User: The target is a bacterial response regulator from a two-component system, or possibly one domain of it.

Target sequence: MITAKILIVEDEPAIADNLAALLTAKGHKAATCCEGAEGVERARKENFDLILLDVMLPRMSGFDVCKMLRSDPKTTKIKIIMVTGLGRMGDVEEAFRAGADDYLIKPFDSARLFKKIEKVLATP

Starting binder, a 68-residue minibinder: GPEVEEMVEEFEEEAREIVEKYGLDEDEFEARIEGLREAARGMRREEIEERMQEIMQEVIEAMFDRRQ

In silico complex, binder last:
Amino acid sequence: MITAKILIVEDEPAIADNLAALLTAKGHKAATCCEGAEGVERARKENFDLILLDVMLPRMSGFDVCKMLRSDPKTTKIKIIMVTGLGRMGDVEEAFRAGADDYLIKPFDSARLFKKIEKVLATP
Amino acid sequence: GPEVEEMVEEFEEEAREIVEKYGLDEDEFEARIEGLREAARGMRREEIEERMQEIMQEVIEAMFDRRQ
Repeated sequence: MITAKILIVEDEPAIADNLAALLTAKGHKAATCCEGAEGVERARKENFDLILLDVMLPRMSGFDVCKMLRSDPKTTKIKIIMVTGLGRMGDVEEAFRAGADDYLIKPFDSARLFKKIEKVLATP
Repeated sequence: GPEVEEMVEEFEEEAREIVEKYGLDEDEFEARIEGLREAARGMRREEIEERMQEIMQEVIEAMFDRRQ
């Protein structure tokens, strides 16, 4: 029902391509980039509703990307779901403090992904 | 085995810190952990990891919901 323009920031192409395919099949518009700095730049220049943001990125962590997005009035309202691997509860807490709207632990099924996307997009 | 028990124990300690810090339901968490420990005696490592992931997702959801 809700359709959105979603940016995927993920440095592994196979993961990024799979996520983009899932989002597109659901009716969303998906874009991908493999670096945090590019993600920030694109978020500033393009109109995204939501960013799926991997924590583990080269050179710039997903936490740093999240903080940068929140500190810039152009991007501070974009919804952010952070994504990382199992066993990193400290990372969950850091994402929470960095201003993420939600958090998703890999691996996840598509149902959980879309539930979180719907919840986050429905929140003002 | 002992490696699995250490894995569950480390997970429990980390998750309990969040449960306590954010005032989440401790009794429910303890019940989920006890269920995990009982099940672990007859499960493969991968299945135990799946259950830990489920518990972690519940803790995360409760934490973000409490912000609201």

What does the site look like?

Reply: It combines a target helix bearing Met89, Val92, Glu93 and Phe96, a strand bearing Asp102, Tyr103 and Ile105, and basic residues including Arg112 and Lys119. The binder meets it with its first and third helices. All structures and binding outcomes here are computed, with no experimental backing.

User: The first trial edits the binder with Gln57Leu and Phe64Lys. Is predicted binding diminished?

Reply: Yes, diminished. In the third helix, Gln57 hydrogen-bonds to the backbone of the target's Ile105, while Phe64 lies against the target's Phe96 and strand. Leucine cannot make that bond, and lysine replaces a ring with a charge. No reliable pose emerges, so these are only possible causes.

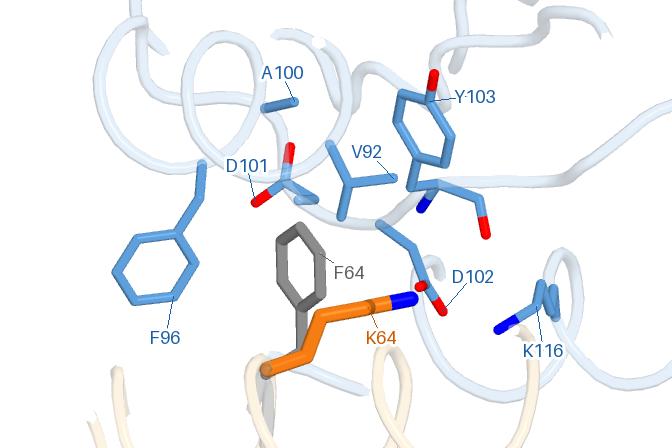
Phe64Lys is overlaid on the earlier pose near target Phe96, Asp102 and Tyr103, with the old side chain gray, the new one orange and target residues blue. These views use one predicted model apiece and draw its polar contacts as dashes; the text goes by what most predictions agree on, which may be fewer bonds.

User: Does the Glu49Leu, Glu61Trp variant bind more tightly or more loosely?

Reply: More loosely, by prediction. Glu49 has no steady partner, but Glu61 forms a salt bridge with the target's Arg112. Tryptophan removes that charge and adds bulk, a plausible cost, though the variant's placement is uncertain.

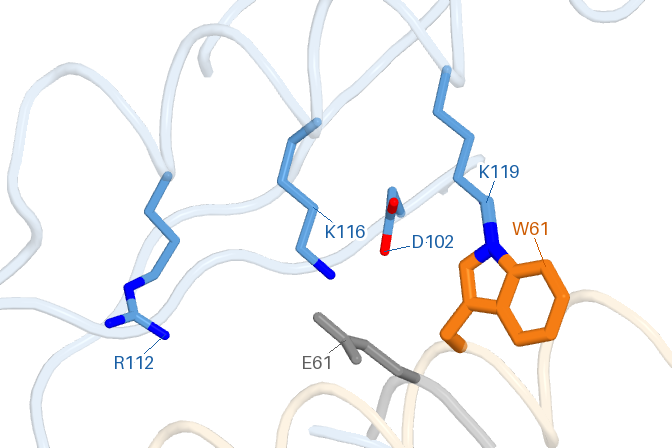
Glu61Trp is shown with target Asp102, Arg112, Lys116 and Lys119.

User: Explain whether Tyr22Ala with Phe64Tyr gains or loses affinity.

Reply: It loses predicted affinity. Tyr22, in the first helix, hydrogen-bonds to the target's Glu93 and rests against Phe96; alanine is too short for either job. Tyrosine at 64 adds a hydroxyl to a contacting ring. Without a dependable pose, neither edit can be singled out.

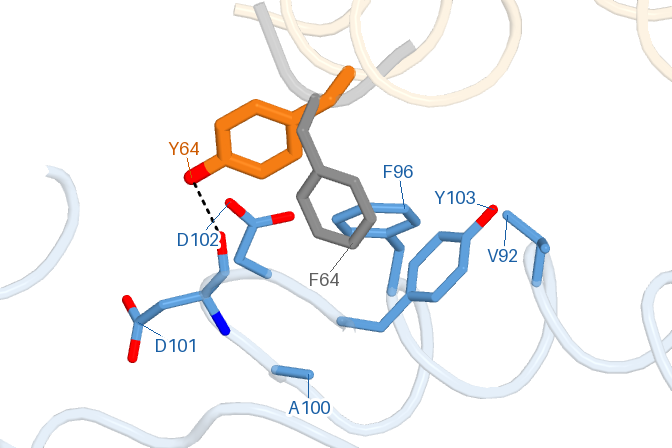
Phe64Tyr is shown with target Phe96, Asp102 and Tyr103.

User: Is binding diminished by Glu14Arg with Glu49Thr?

Reply: Yes, it is predicted to be. Glu14 touches the target's Met89 and hydrogen-bonds to its backbone, whereas Glu49 has no lasting contact. Arginine would put a positive charge near the target's Arg88, which may be unfavorable, but the pose is unresolved.

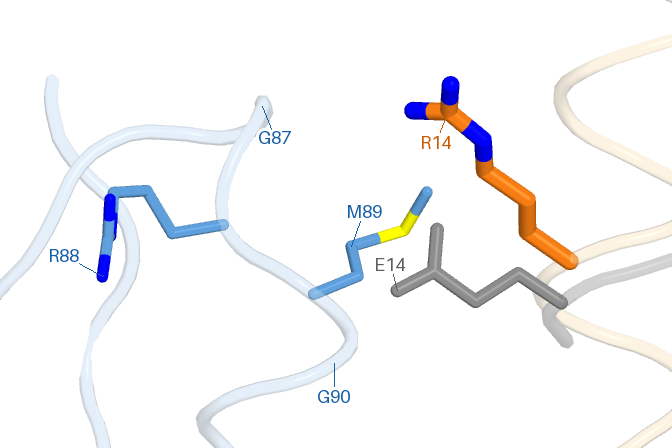
Glu14Arg is shown with target Arg88 and Met89.

User: Tighter or looser with Glu14Met and Lys21Trp?

Reply: Looser, the model predicts, with no trustworthy pose. These first-helix edits remove the groups behind Glu14's hydrogen bond to the target's Met89 and Lys21's salt bridge with the target's Glu93. Extra hydrophobic surface apparently does not compensate.

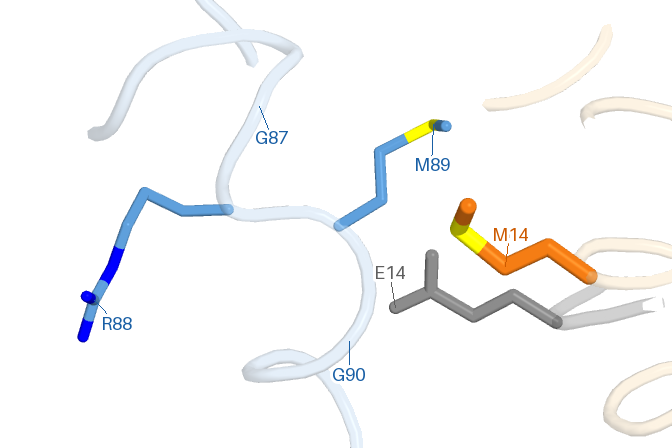
Glu14Met is shown with target Arg88, Met89 and Gly90.

User: Does Ile18Leu with Met63Trp gain or lose affinity?

Reply: It is expected to lose affinity. Ile18 sits against the target's Met89 and Glu93, and Met63 against its Val92 and Phe96. Leucine changes the branching and tryptophan is much larger, so poor fit is possible, though no convincing pose confirms it.

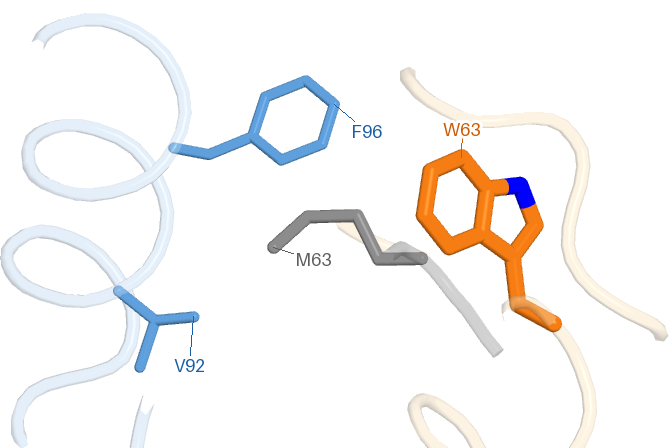
Met63Trp is overlaid on the earlier pose beside target Val92 and Phe96.

User: Do Lys21Gly and Phe64Tyr diminish binding?

Reply: Yes, by prediction. Glycine gives up the salt bridge to the target's Glu93 and tends to destabilize helices. Tyrosine again alters the ring facing the target's strand. The pose is uncertain, and either edit could be responsible.

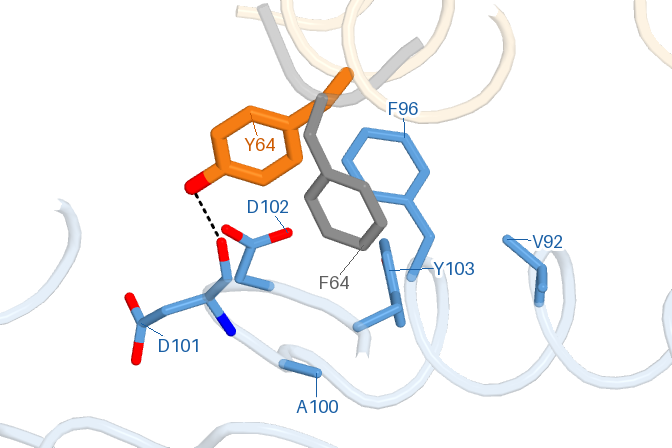
Phe64Tyr is shown with target Val92, Phe96 and Tyr103.

User: Does Met56Trp with Arg67Ile bind more tightly or more loosely?

Reply: More loosely in the model, which finds no firm placement. Met56 nestles among the target's Leu86, Gly87, Met89 and Ile105, where tryptophan may not fit. Isoleucine cannot reproduce Arg67's hydrogen bonds to the target backbone at Phe96 and Ala100.

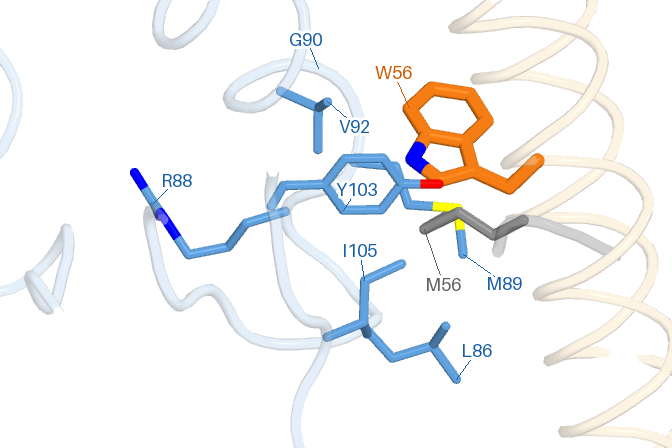
Met56Trp is shown with target Leu86, Met89 and Ile105.

User: Is affinity gained or lost with Phe64Lys and Arg67Phe?

Reply: Neither; predicted affinity is about conserved. Both original residues touch the target's Phe96, and the edits effectively swap a ring and a positive charge. No reliable pose appears, so the contacts cannot explain the tie. The starting binder remains the best design so far.

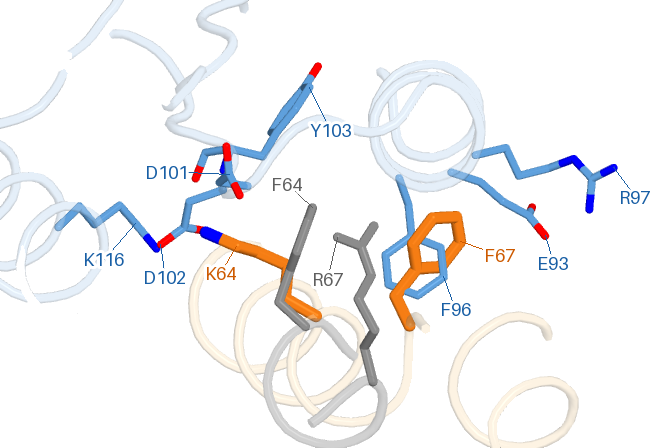
Phe64Lys and Arg67Phe are overlaid on the earlier pose near target Phe96, Arg97 and Asp102.

User: Is binding diminished by Met56Ser with Met63Leu?

Reply: No; predicted binding is greatly enhanced. Ser56 only grazes the target's Met89 and Ile105, giving up methionine's broader contact. Leu63 keeps the target's Phe96 but loses Val92, and the binder's Gln53 eases away from Ile105. These lost contacts do not explain the gain, although smaller side chains might let the third helix seat better. Both edits are carried forward.

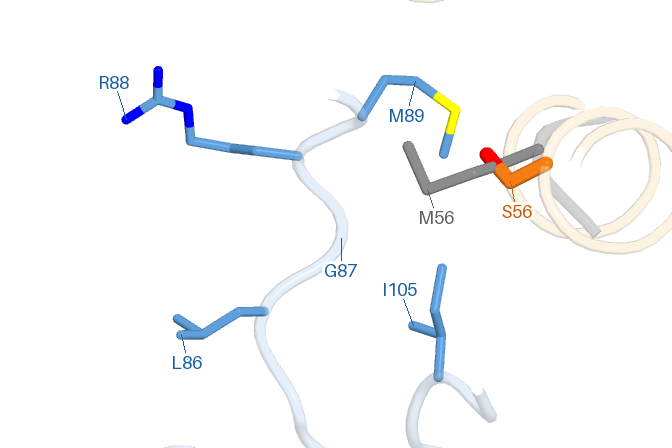
Met56Ser is shown with target Leu86, Met89 and Ile105.

User: Against this new best design so far, is Tyr22Val with Asp65Lys tighter or looser?

Reply: Far looser, by prediction, and without a dependable pose. Valine lacks the hydroxyl and ring that Tyr22 offers the target's Glu93 and Phe96. Asp65 pairs with the target's Lys119, so lysine there could turn attraction into repulsion.

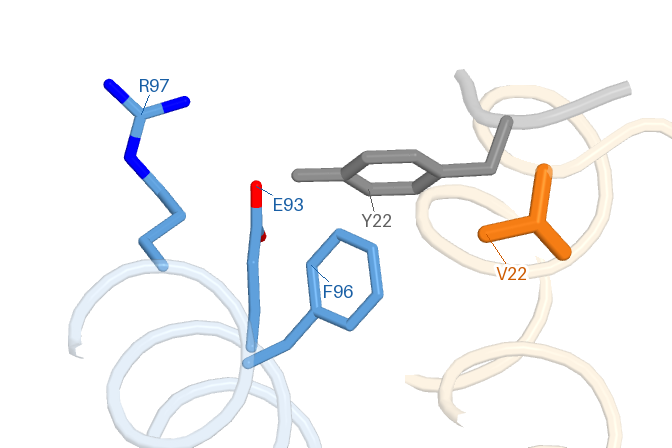
Tyr22Val is overlaid on the earlier pose beside target Glu93, Phe96 and Arg97.

User: Does Leu63Val with Arg67Leu gain or lose affinity?

Reply: It loses a great deal of predicted affinity. Both positions contact the target's Phe96. Valine is shorter and less suited to a helix, while leucine cannot make Arg67's hydrogen bonds to the target backbone. The variant has no clear placement, leaving the cause open.

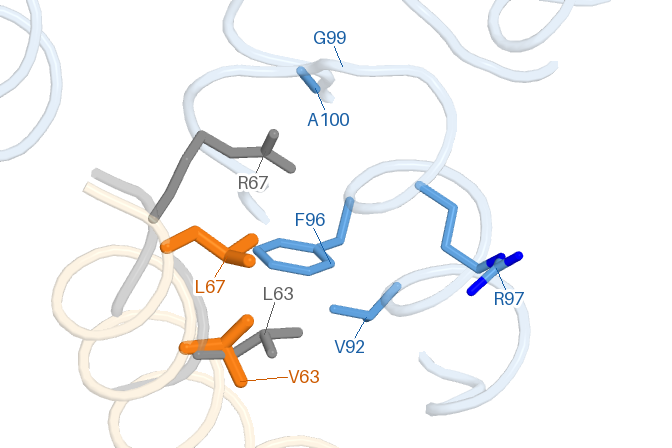
Arg67Leu and Leu63Val are overlaid on the earlier pose near target Val92, Phe96 and Ala100.

User: Do Glu61Ala and Arg67Ala diminish binding?

Reply: No, predicted binding is essentially undiminished. Glu61 has no steady partner in the best design so far, and neither does Ala61. Ala67 loses the backbone hydrogen bonds but still touches the target's Phe96. Those bonds therefore seem dispensable, which suggests their loss alone does not explain the previous trial. Neither edit is kept.

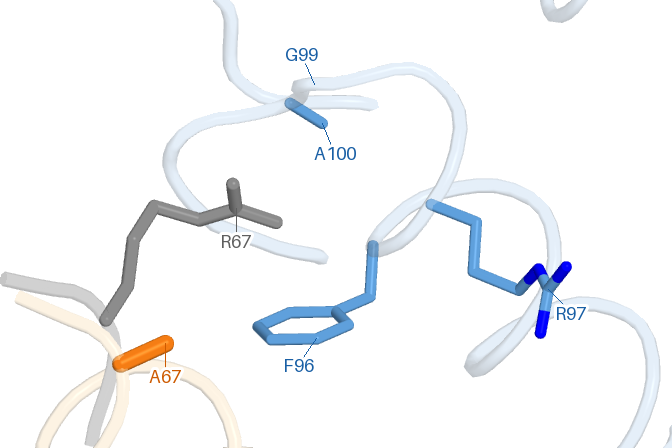
Arg67Ala is shown with target Phe96, Arg97 and Ala100.

User: Does Gln57Asn with Glu61Asp bind more tightly or more loosely?

Reply: More tightly, the model predicts. Asn57 preserves contact with the target's Arg112, and Asp61 forms salt bridges with the target's Arg112 and Lys116, where Glu61 had no steady contact. The shorter acid may hold its charge in a better place. That seems to outweigh its nearness to the target's Asp102 and the loss of binder Glu14's backbone hydrogen bond. Both edits stay, sharing the credit.

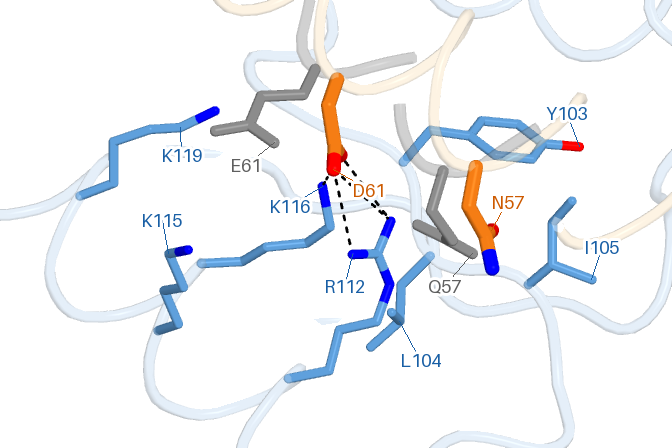
Gln57Asn and Glu61Asp are shown with target Ile105, Arg112 and Lys116.

User: Explain whether Ala15Tyr with Asn57Leu gains or loses affinity.

Reply: It loses heavily in predicted affinity. Tyr15 keeps alanine's contact with the target's Met89 and adds a hydrogen bond to the Gly87 backbone, but the binder's Glu14 loses a salt bridge with the target's Arg88. Leu57 only brushes the target's Ile105 and Arg112. Either the tyrosine disturbs the first helix's fit or position 57 needs a polar group, as the first trial also hints.

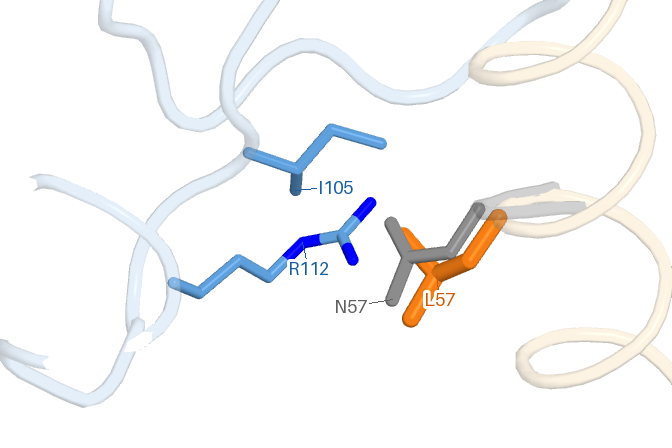
Asn57Leu is shown with target Ile105 and Arg112.

User: Is binding diminished by Gln53Val with Phe64Leu?

Reply: Yes, sharply, by prediction. Val53 meets the target's Ile105 more fully than glutamine does, but Leu64 retains only Phe96 and Asp102, losing the target's Ala100, Asp101 and Tyr103. The binder's Glu49 and Met52 now reach Leu86, while its Glu14 and Ala15 lose their links to Arg88 and Met89. The binder appears to shift, perhaps because leucine covers less of the strand.

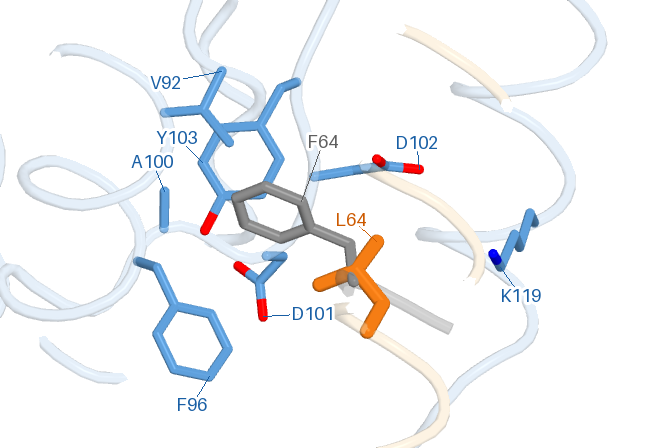
Phe64Leu is shown with target Phe96, Ala100, Asp101, Asp102 and Tyr103.

User: Tighter or looser with Asp61Lys and Phe64Tyr?

Reply: Much looser in the model, with no credible pose. Lysine would face the target's Arg112 and Lys116 with a like charge, replacing Asp61's salt bridges. Tyrosine at 64 again accompanies a loss, though it is never tested alone.

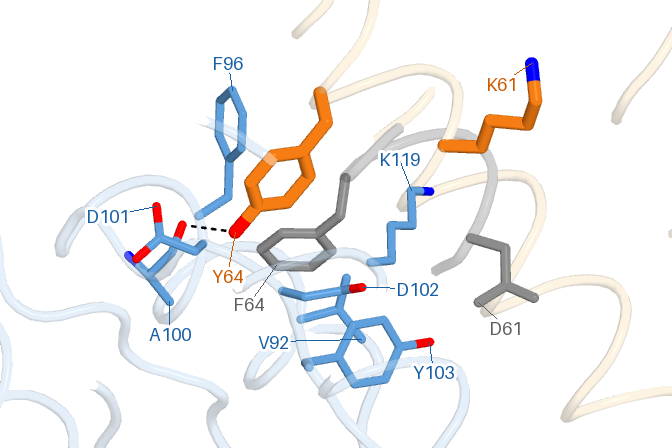
Phe64Tyr and Asp61Lys are shown with target Phe96, Asp102, Tyr103 and Lys119.

User: Does Gln53Lys with Arg66Leu gain or lose affinity?

Reply: It gains predicted affinity. Gln53 only skims the target, whereas Lys53 lies along the target's Ile105 and hydrogen-bonds to the Pro107 backbone, using both its carbon chain and its amine. The binder's Asn57 gains a hydrogen bond to Arg112, and its Gln68 reaches Lys119. Position 66 has no steady contact before or after, so lysine is the likelier contributor, though unproven. Both edits are carried forward.

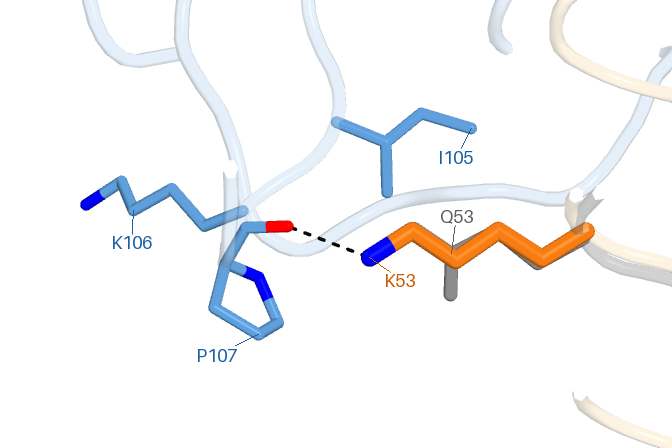
Gln53Lys is shown with target Ile105, Lys106 and Pro107.

User: Is binding diminished by Asp25Pro with Met43Leu?

Reply: No, it is predicted to be about unchanged. Both positions lie in binder loops and make no steady target contact with either side chain, which fits the result. Neither edit is kept.

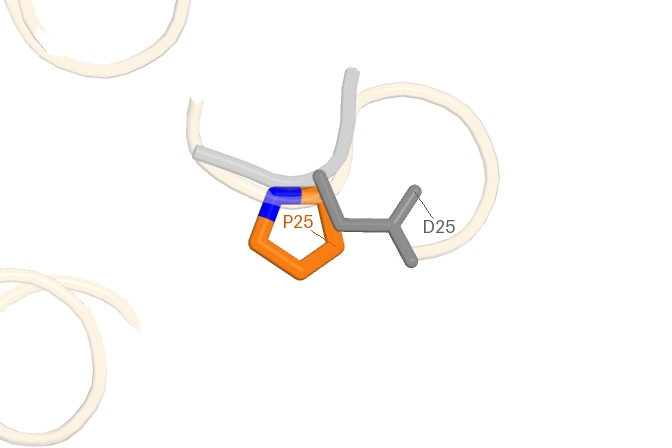
Asp25Pro is shown with no target residue close enough to be drawn.

User: Which design is best overall?

Reply: The one carrying Gln53Lys, Met56Ser, Gln57Asn, Glu61Asp, Met63Leu and Arg66Leu. Its interface is modelled with confidence, and it is predicted to bind far better than the starting binder.

Final sequence: GPEVEEMVEEFEEEAREIVEKYGLDEDEFEARIEGLREAARGMRREEIEERMKEISNEVIDALFDLRQ

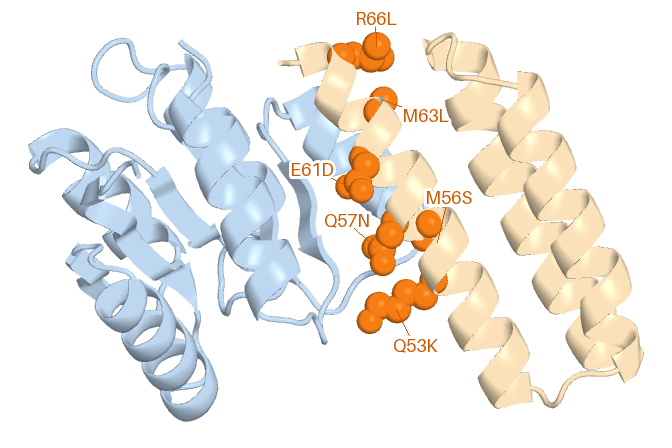
The final complex shows the target in pale blue, the binder in pale orange and side chains that differ from the start as orange spheres.

User: What does this target want from a binder?

Reply: The predictions favor a hydrophobic core with matched charges around it, although paired edits leave individual roles uncertain. The binder's Ile18, Val59, Ile60, Leu63 and Phe64 cover the target's Met89, Val92, Phe96, Tyr103 and Ile105. Phenylalanine is the safest choice at 64, leucine suits 63, and a small residue suits 56.

Around that core, the favored design sets binder acids at 10 and 14 against the target's Arg88, at 61 against Arg112 and Lys116, and at 65 against Lys119. The binder's Lys21 and Tyr22 engage Glu93, its polar Asn57 meets Arg112, and its long Lys53 reaches Pro107. Position 67 appears to tolerate alanine.

The predictions argue against positive charges at binder positions 14, 61 and 65, tryptophan at 56, 61 or 63, leucine at 57, and small replacements for Tyr22.